# Nanobody substitutions against a LysR family regulator

Target, a LysR family transcriptional regulator from Bacillota (possibly a single domain): MELNQLEYFRTLAQIQHFTQAAKELHITQPALSLSIAKLEDELGVSLFERQGRKVCLNRYGEIFLKRIETALIEIEKGKQELLEELNPV

Starting nanobody (VHH), numbered sequentially along the chain: QVQLVETGGGLVQPGGSLRLSCTASGFIDEDDLMTWYRQAPGKQRELVAVIDYSGIDTNYTDSVRGRFTISRDNTKNMVYLQMNSLKPEDTAVYYCNVIYGGSWGQGTQVTVSS

The predicted pose of the binder on its target:
């Protein structure tokens, strides 16, 4: 499981379109799709479903996103704490 | 609804080649990705190759990269998978679909055996 896969997962969950999400991430649509597929293979479940023209979280995706958002926030907090330590008042 | 028919499977020796075809009927959105999946006996269905609507951008799972080529012809509503340097590990039923599509075709059996 790679950090980029989790970030791509969050972005696709937010934007709900491969084209727009890929543009935001500066990657191709097939690269985004393959990254999500690798994540889903590791978890043993699909995280998304098609609803018309949108790609939406399914129940498993909703459960996982709740935890991943928190995890990514904690990583960012850790980076911020190091920056503060390097640049004290 | 998109309906999918896979053809071109068969029995081939290791090192051989096959070309799979997928006929898609119904509406495919310009934002939809077309994919090839495979399912070996006793395993989960796995993504093999992905192509965007334009046919320009592609990607592959690591086990087939450099050996398989996905392509499409939008004038015929066809998606193809050229499989070269086939290995016994490639033995599976191959399916095409739109990414996260709800309906599956019958698939086409590929068997690589000496």
């Amino acid at each position: 499981m790679e950090l980029n896969q989790l970030e791509y997962f969050r972005t696709l969950a937010q934007i709900q379109h491969f084209t727009q999400a890929a543009k935001e991430l500066h990657i191709t649509q097939p690269a985004l799709s393959l990254s999500i597929a690798k994540l889903e293979d590791e978890l043993g479940v699909s995280l998304f479903e098609r609803q018309g023209r949108k790609v939406c979280l399914n129940r498993y995706g909703e459960i996982f996103l709740k935890r991943i958002e928190t995890a990514l926030i904690e990583i960012e907090k850790g980076k911020q704490e190091l920056l503060e330590e390097l640049n004290p008042v | 609804q998109v309906q999918l028919v896979e053809t071109g499977g068969g029995l081939v020796q290791p090192g051989g080649s096959l070309r799979l075809s997928c006929t898609a009927s119904g509406f495919i959105d310009e934002d939809d990705l077309m994919t090839w999946y495979r399912q070996a006996p006793g395993k989960q269905r796995e993504l093999v190759a992905v192509i965007d609507y334009s046919g320009i951008d592609t990607n592959y799972t690591d086990s087939v990269r450099g050996r398989f080529t996905i392509s499409r012809d939008n004038t015929k509503n066809m998606v193809y998978l050229q499989m070269n340097s086939l290995k016994p590990e490639d033995t599976a039923v191959y399916y095409c679909n739109v990414i996260y599509g709800g309906s599956w075709g019958q698939g086409t059996q590929v068997t690589v055996s000496s």

None of these binders was made or tested, so all structures and binding outcomes are predictions.

Variant 1. D32→G with T58→E likely left complex formation about the same. In CDR1, glycine gave up the salt bridge to target R50, and binder V98 also lost contact with that arginine. CDR2 position 58 only grazed target P30 with either side chain. The salt bridge seemed dispensable in this pairing, and the starting design remained the running best.

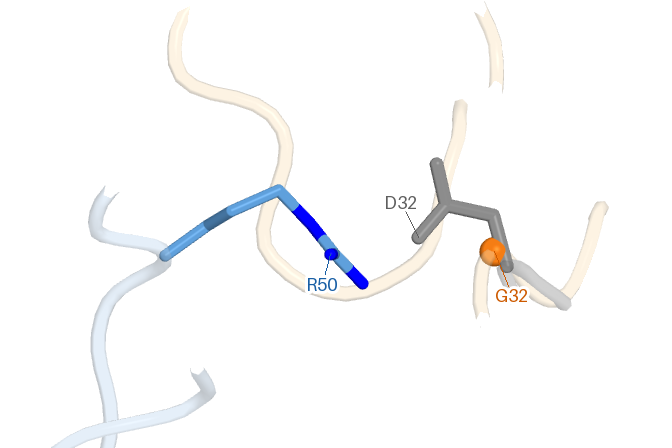
D32→G beside target R50, with the old side chain gray, the new one orange and target residues blue. Throughout, dashed lines are the polar contacts of just the one model drawn; the description keeps to bonds found in a majority of the models.

Variant 2. L33→P with Y100→N was likely, relative to the running best, highly detrimental to binding. In CDR1, leucine had touched target F18, Q29 and P30, while proline kept only Q29. In CDR3, tyrosine had lain against target F18, E40, F48 and V55 and hydrogen-bonded to E40. Asparagine hardly reached this largely hydrophobic patch, a plausible cause of the drop.

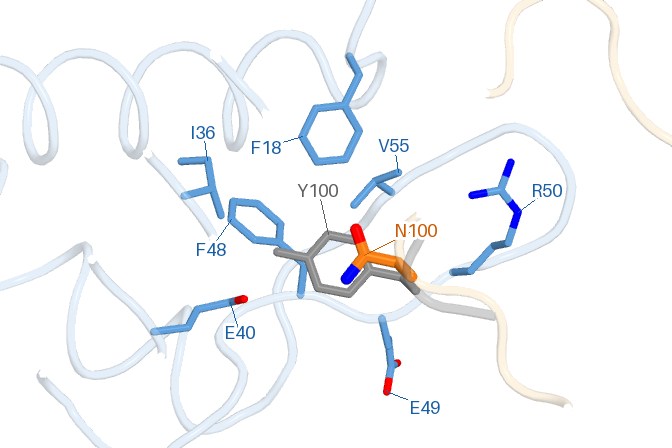
Y100→N with target F18, E40, F48 and V55.

Variant 3. Predicted binding after D29→W with V98→G was weaker. Tryptophan in CDR1 still rested against target R53 but could not replace aspartate's salt bridge. Glycine in CDR3 lost valine's contact with target R50, and binder D31 lost its hydrogen bond to target T19. Any of these losses could have contributed.

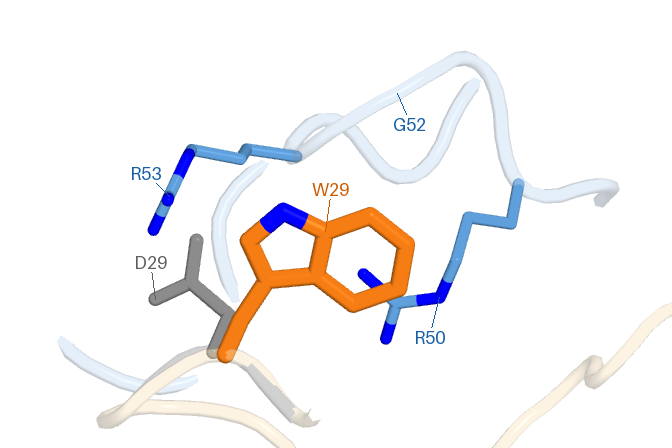
D29→W with target R50, G52 and R53.

Variant 4. When Y100→H and G101→T went into the binder, predicted affinity fell sharply. The complex could not be modelled reliably, so the new contacts were unknown. Histidine is shorter and more polar than tyrosine and may have suited the patch around target F48 poorly. Threonine added bulk where glycine had just brushed target R50.

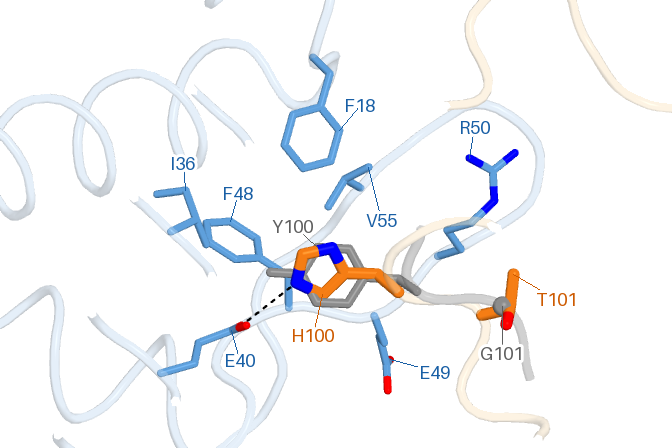
Y100→H and G101→T with target F18, E40, F48 and R50.

Variant 5. V98→E with Y100→F likely disfavored complex formation strongly. No dependable binding arrangement emerged, although glutamate might seem a natural partner for target R50. Phenylalanine kept the ring but lacked the hydroxyl suited to bonding with target E40. The two effects could not be separated.

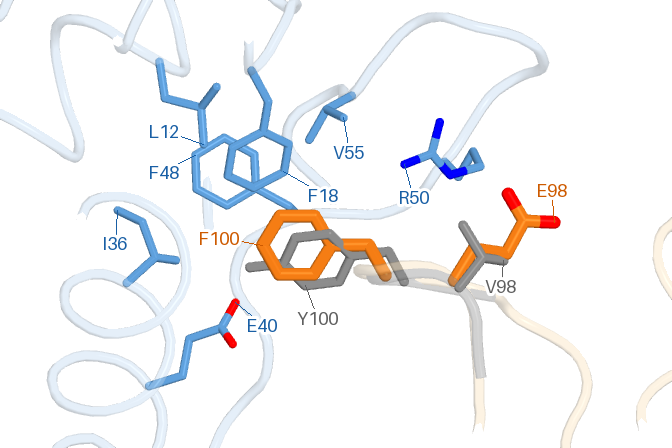
Y100→F and V98→E with target F18, E40, F48 and R50.

Variant 6. L33→S with V50→P was likely very harmful to binding compared with the running best. Both original side chains had touched target P30, and the variant's placement was uncertain. Proline removes a backbone hydrogen-bond donor and may have disturbed the strand leading into CDR2, though no contacts were available to support this.

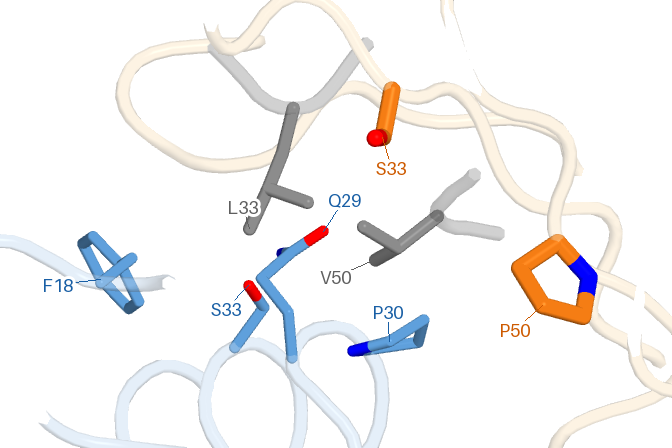
L33→S and V50→P with target F18, Q29, P30 and S33.

Variant 7. Binding after I99→V with Y100→S was predicted to be much weaker. Isoleucine in CDR3 had touched target F18 and hydrogen-bonded through its backbone to target R50. The variant had no well-defined position on the target. Shrinking both neighbors probably left too little nonpolar surface to cover target F18.

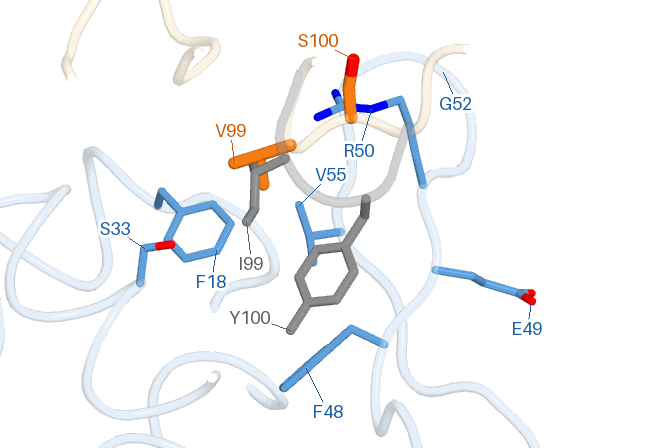
Y100→S and I99→V laid onto the earlier design's pose, with target F18, F48, R50 and V55.

Variant 8. With I99→Y and Y100→I in the binder, computed affinity fell steeply. The new tyrosine touched target F18 and S33 and bonded to the S33 backbone, but the backbone bond to target R50 disappeared. Isoleucine met target F18, E49 and R50 while abandoning E40, F48 and V55. A new salt bridge from binder D31 to target R53 did not compensate, suggesting that the ring's location mattered.

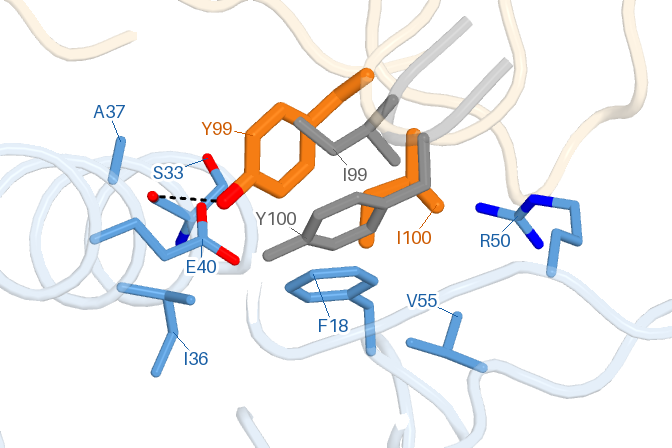
Y100→I and I99→Y with target F18, S33, E40, R50 and V55.

Variant 9. T58→W with I99→Y likely worked strongly against complex formation. Binder Y100 was retained, yet the model found no trustworthy arrangement. Tyrosine may have fitted poorly beside target F18, or tryptophan may have been too large for a position that had only skimmed target P30.

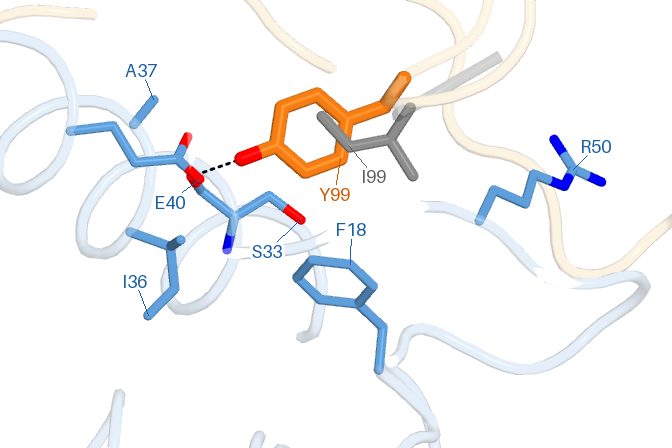
I99→Y with target F18, S33, I36 and A37.

Variant 10. L33→T with D57→I was likely, relative to the running best, very unfavorable for binding. Aspartate in CDR2 had lain against target T28 and P30, and leucine had also touched P30. Both replacements branch close to the backbone, but the complex was too uncertain to show whether that mattered.

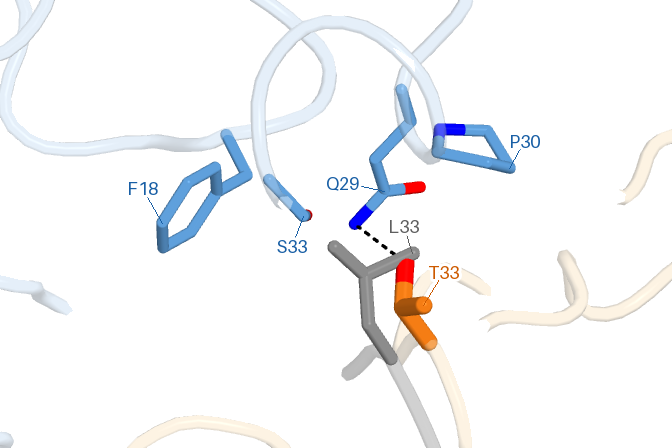
L33→T with target F18, Q29, P30 and S33.

Variant 11. Modelled binding after N59→S with Y100→A was far weaker, with no reliable geometry. Serine shortened a CDR2 side chain that had reached target P30 and L34. Alanine removed the ring that had covered target F18, F48 and V55, probably the greater loss given the earlier variants at position 100.

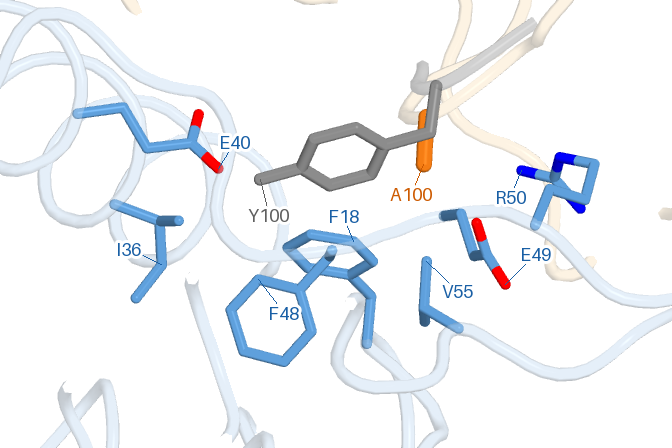
Y100→A with target F18, E40, F48 and V55.

Variant 12. When D57→E and V98→T were introduced, predicted affinity dropped a long way. Glutamate kept the charge beside target T28 and P30 while adding length, and threonine kept valine's shape beside target R50 while adding polarity. The binder could not be placed with confidence, leaving the cost of these modest changes unexplained.

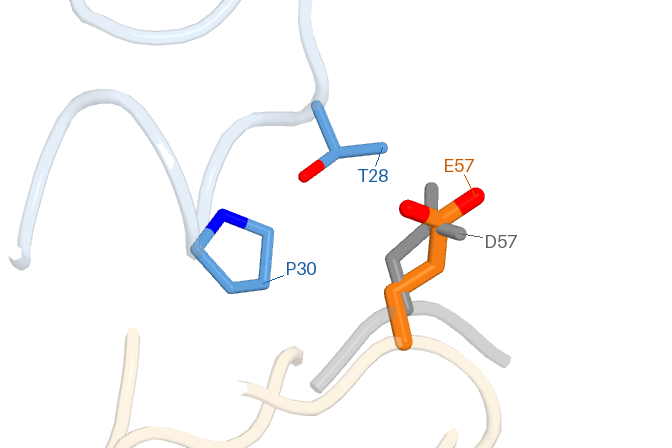
D57→E with target T28 and P30.

Variant 13. N59→Q with V98→Q likely favored complex formation. Glutamine 59 kept the contacts with target P30 and L34 and added A31, while glutamine 98 stayed against target R50. The extra reach along the target helix offered a plausible explanation, though neither substitution was tried alone. Both were carried forward in the new running best.

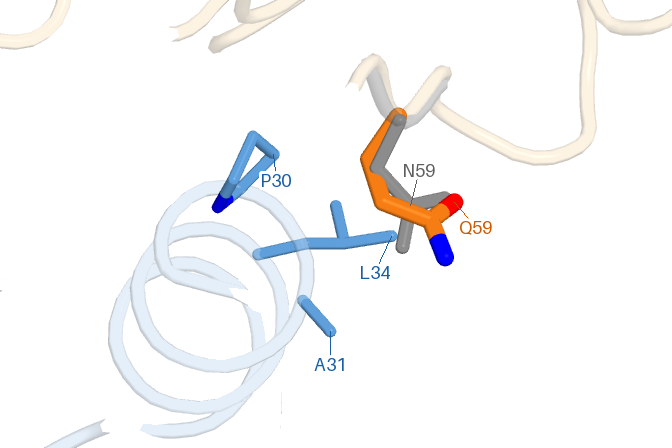
N59→Q with target P30, A31 and L34.

Variant 14. D32→Q with I99→Y was likely much worse for binding than the running best. The salt bridge to target R50 became a hydrogen bond, and binder Q98 lost contact with that residue. Tyrosine kept the backbone bond to target R50 and again bonded to the target S33 backbone. Since losing the salt bridge had been tolerated in variant 1, tyrosine 99 was the stronger suspect.

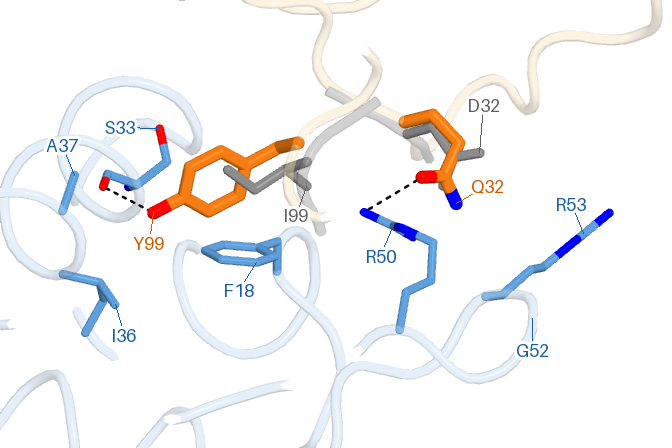
I99→Y and D32→Q with target F18, S33, A37 and R50.

Variant 15. Predicted binding after L33→G with D52→N was stronger. Glycine gave up leucine's contacts apart from a faint one with target Q29, while asparagine in CDR2 stayed against target P30. Elsewhere, the backbone of binder D32 bonded to target Q29, binder F27 reached target R53, and binder V50 reached target S33. Glycine may have let CDR1 settle more closely, though removing the charge at 52 could also have helped. This became the running best.

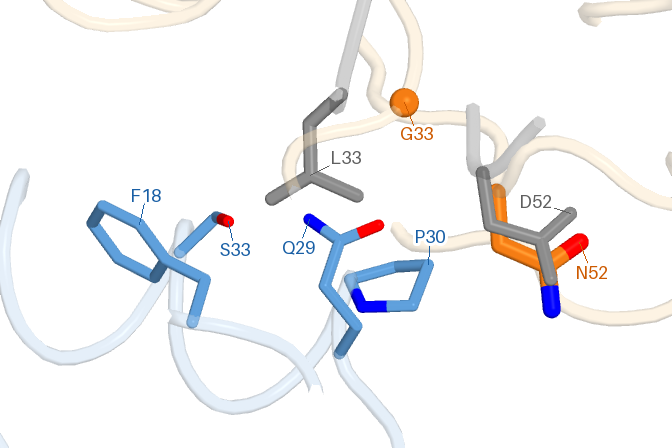
L33→G and D52→N with target F18, Q29, P30 and S33.

Variant 16. When D57→L and Y100→F went in, computed affinity fell greatly. Leucine still touched target T28 and P30. Phenylalanine kept tyrosine's neighbors and added target I36, but lost the hydrogen bond to target E40. Binder F27 also left target R53, and a salt bridge from framework D62 to target K38 disappeared. As in variant 5, the result hinted that the tyrosine hydroxyl mattered, without isolating it.

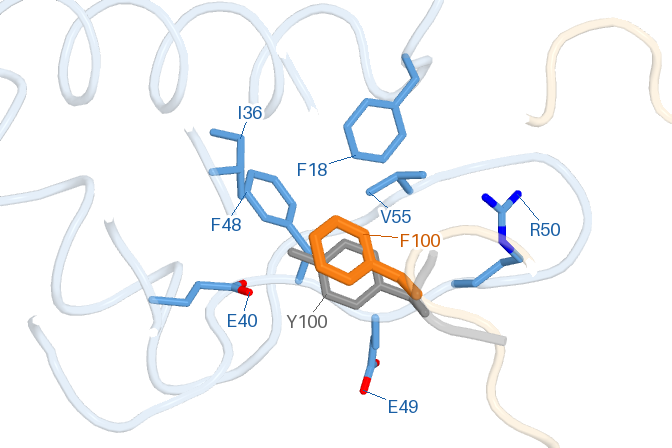
Y100→F with target F18, I36, E40, F48 and V55.

Variant 17. F27→V with I99→M likely promoted complex formation. Valine in CDR1 lost the contact with target R53, while binder D31 gained a hydrogen bond between its backbone and that of target T19. Methionine kept isoleucine's contacts with target F18 and S33 and the backbone bond to R50, and extended to I36 and A37. Its flexible, nonpolar chain probably suited this helix face. Both substitutions entered the running best.

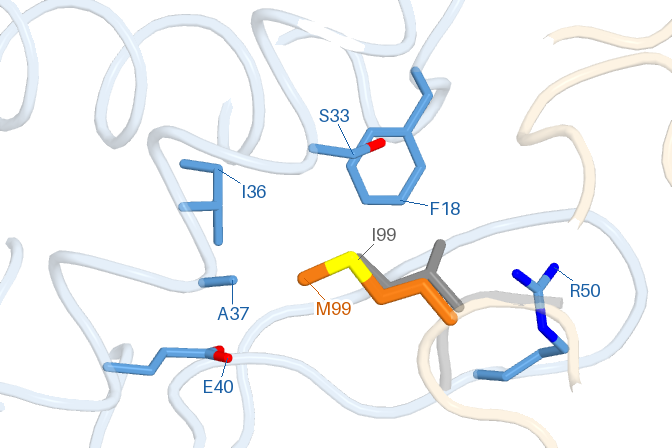
I99→M with target F18, S33, I36 and A37.

Variant 18. Q59→N with M99→F was likely, relative to the running best, detrimental to binding. Returning to asparagine removed the contact with target A31. Phenylalanine touched the same target residues as methionine, so the contacts showed no fault there. A rigid ring may nevertheless have fitted less well, as the tyrosine variants had suggested.

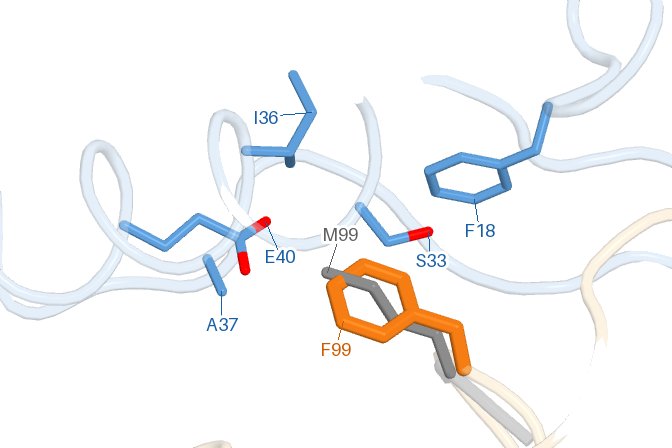
M99→F with target F18, S33, I36 and A37.

Variant 19. Binding after M99→N with Y100→N was expected to be far weaker. Asparagine 99 left target S33, I36 and A37 and bonded to Q29. Asparagine 100 left target E40, F48 and V55, touched H17 and bonded to the F18 backbone. Binder D32 lost its bond to target Q29, and binder D62 its salt bridge to target K38. The new polar contacts apparently could not replace the hydrophobic coverage.

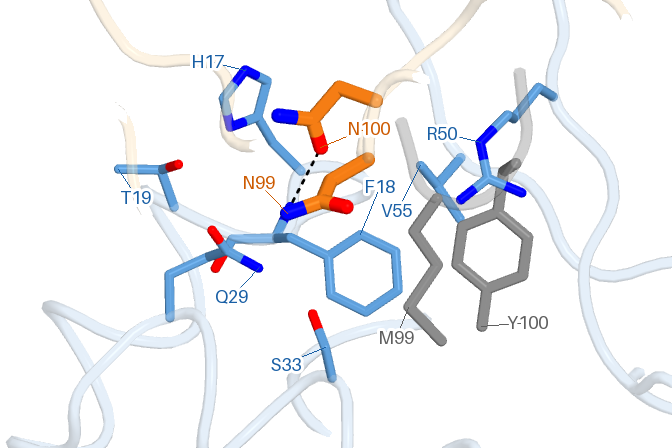
Y100→N and M99→N with target H17, F18, Q29 and V55, the old binder laid onto the new pose.

Variant 17 was the best overall, carrying F27→V, L33→G, D52→N, N59→Q, V98→Q and I99→M. It was predicted to bind far better than the starting design, with a confidently modelled interface.

Final sequence: QVQLVETGGGLVQPGGSLRLSCTASGVIDEDDGMTWYRQAPGKQRELVAVINYSGIDTQYTDSVRGRFTISRDNTKNMVYLQMNSLKPEDTAVYYCNQMYGGSWGQGTQVTVSS

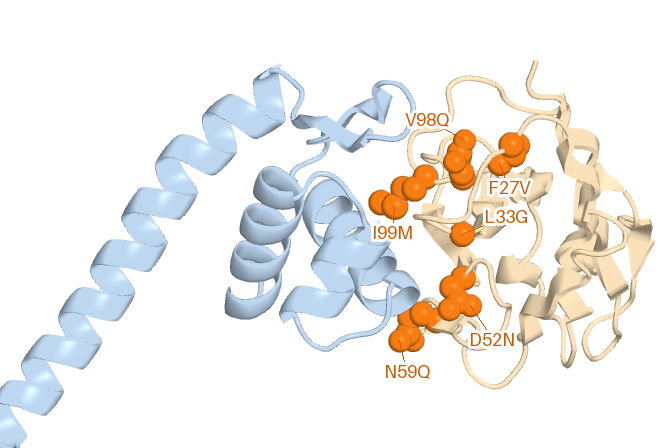
The whole final complex, with the target pale blue, the binder pale orange and side chains that differ from the start as orange spheres.

The predictions favored a binder anchored by CDR3. Position 100 was best as tyrosine, with its ring against target F18, F48 and V55 and a hydrogen bond to E40. Every variant that replaced it fared far worse, although each also carried another substitution. At 99, they favored flexible, hydrophobic methionine, spanning target F18, S33, I36 and A37 while its backbone bonded to R50. Glutamine at 98 lay against that same arginine.

Around this anchor, the favored design covered target P30 with binder V50, N52, D57 and Q59, the last also reaching target A31 and L34. In CDR1, glycine at 33 accompanied a closer fit, with D31 bonding to target F18 and T19, and D32 to target Q29 and R50. Framework L47 met target L34 and A37, and framework D62 paired with target K38.

The predictions argued against replacing Y100, even with phenylalanine, and against aromatic or small polar side chains at 99. Replacing D57 or putting proline at 50 also went with poor outcomes. Because substitutions always came in pairs, these preferences were inferences, best supported where several variants agreed.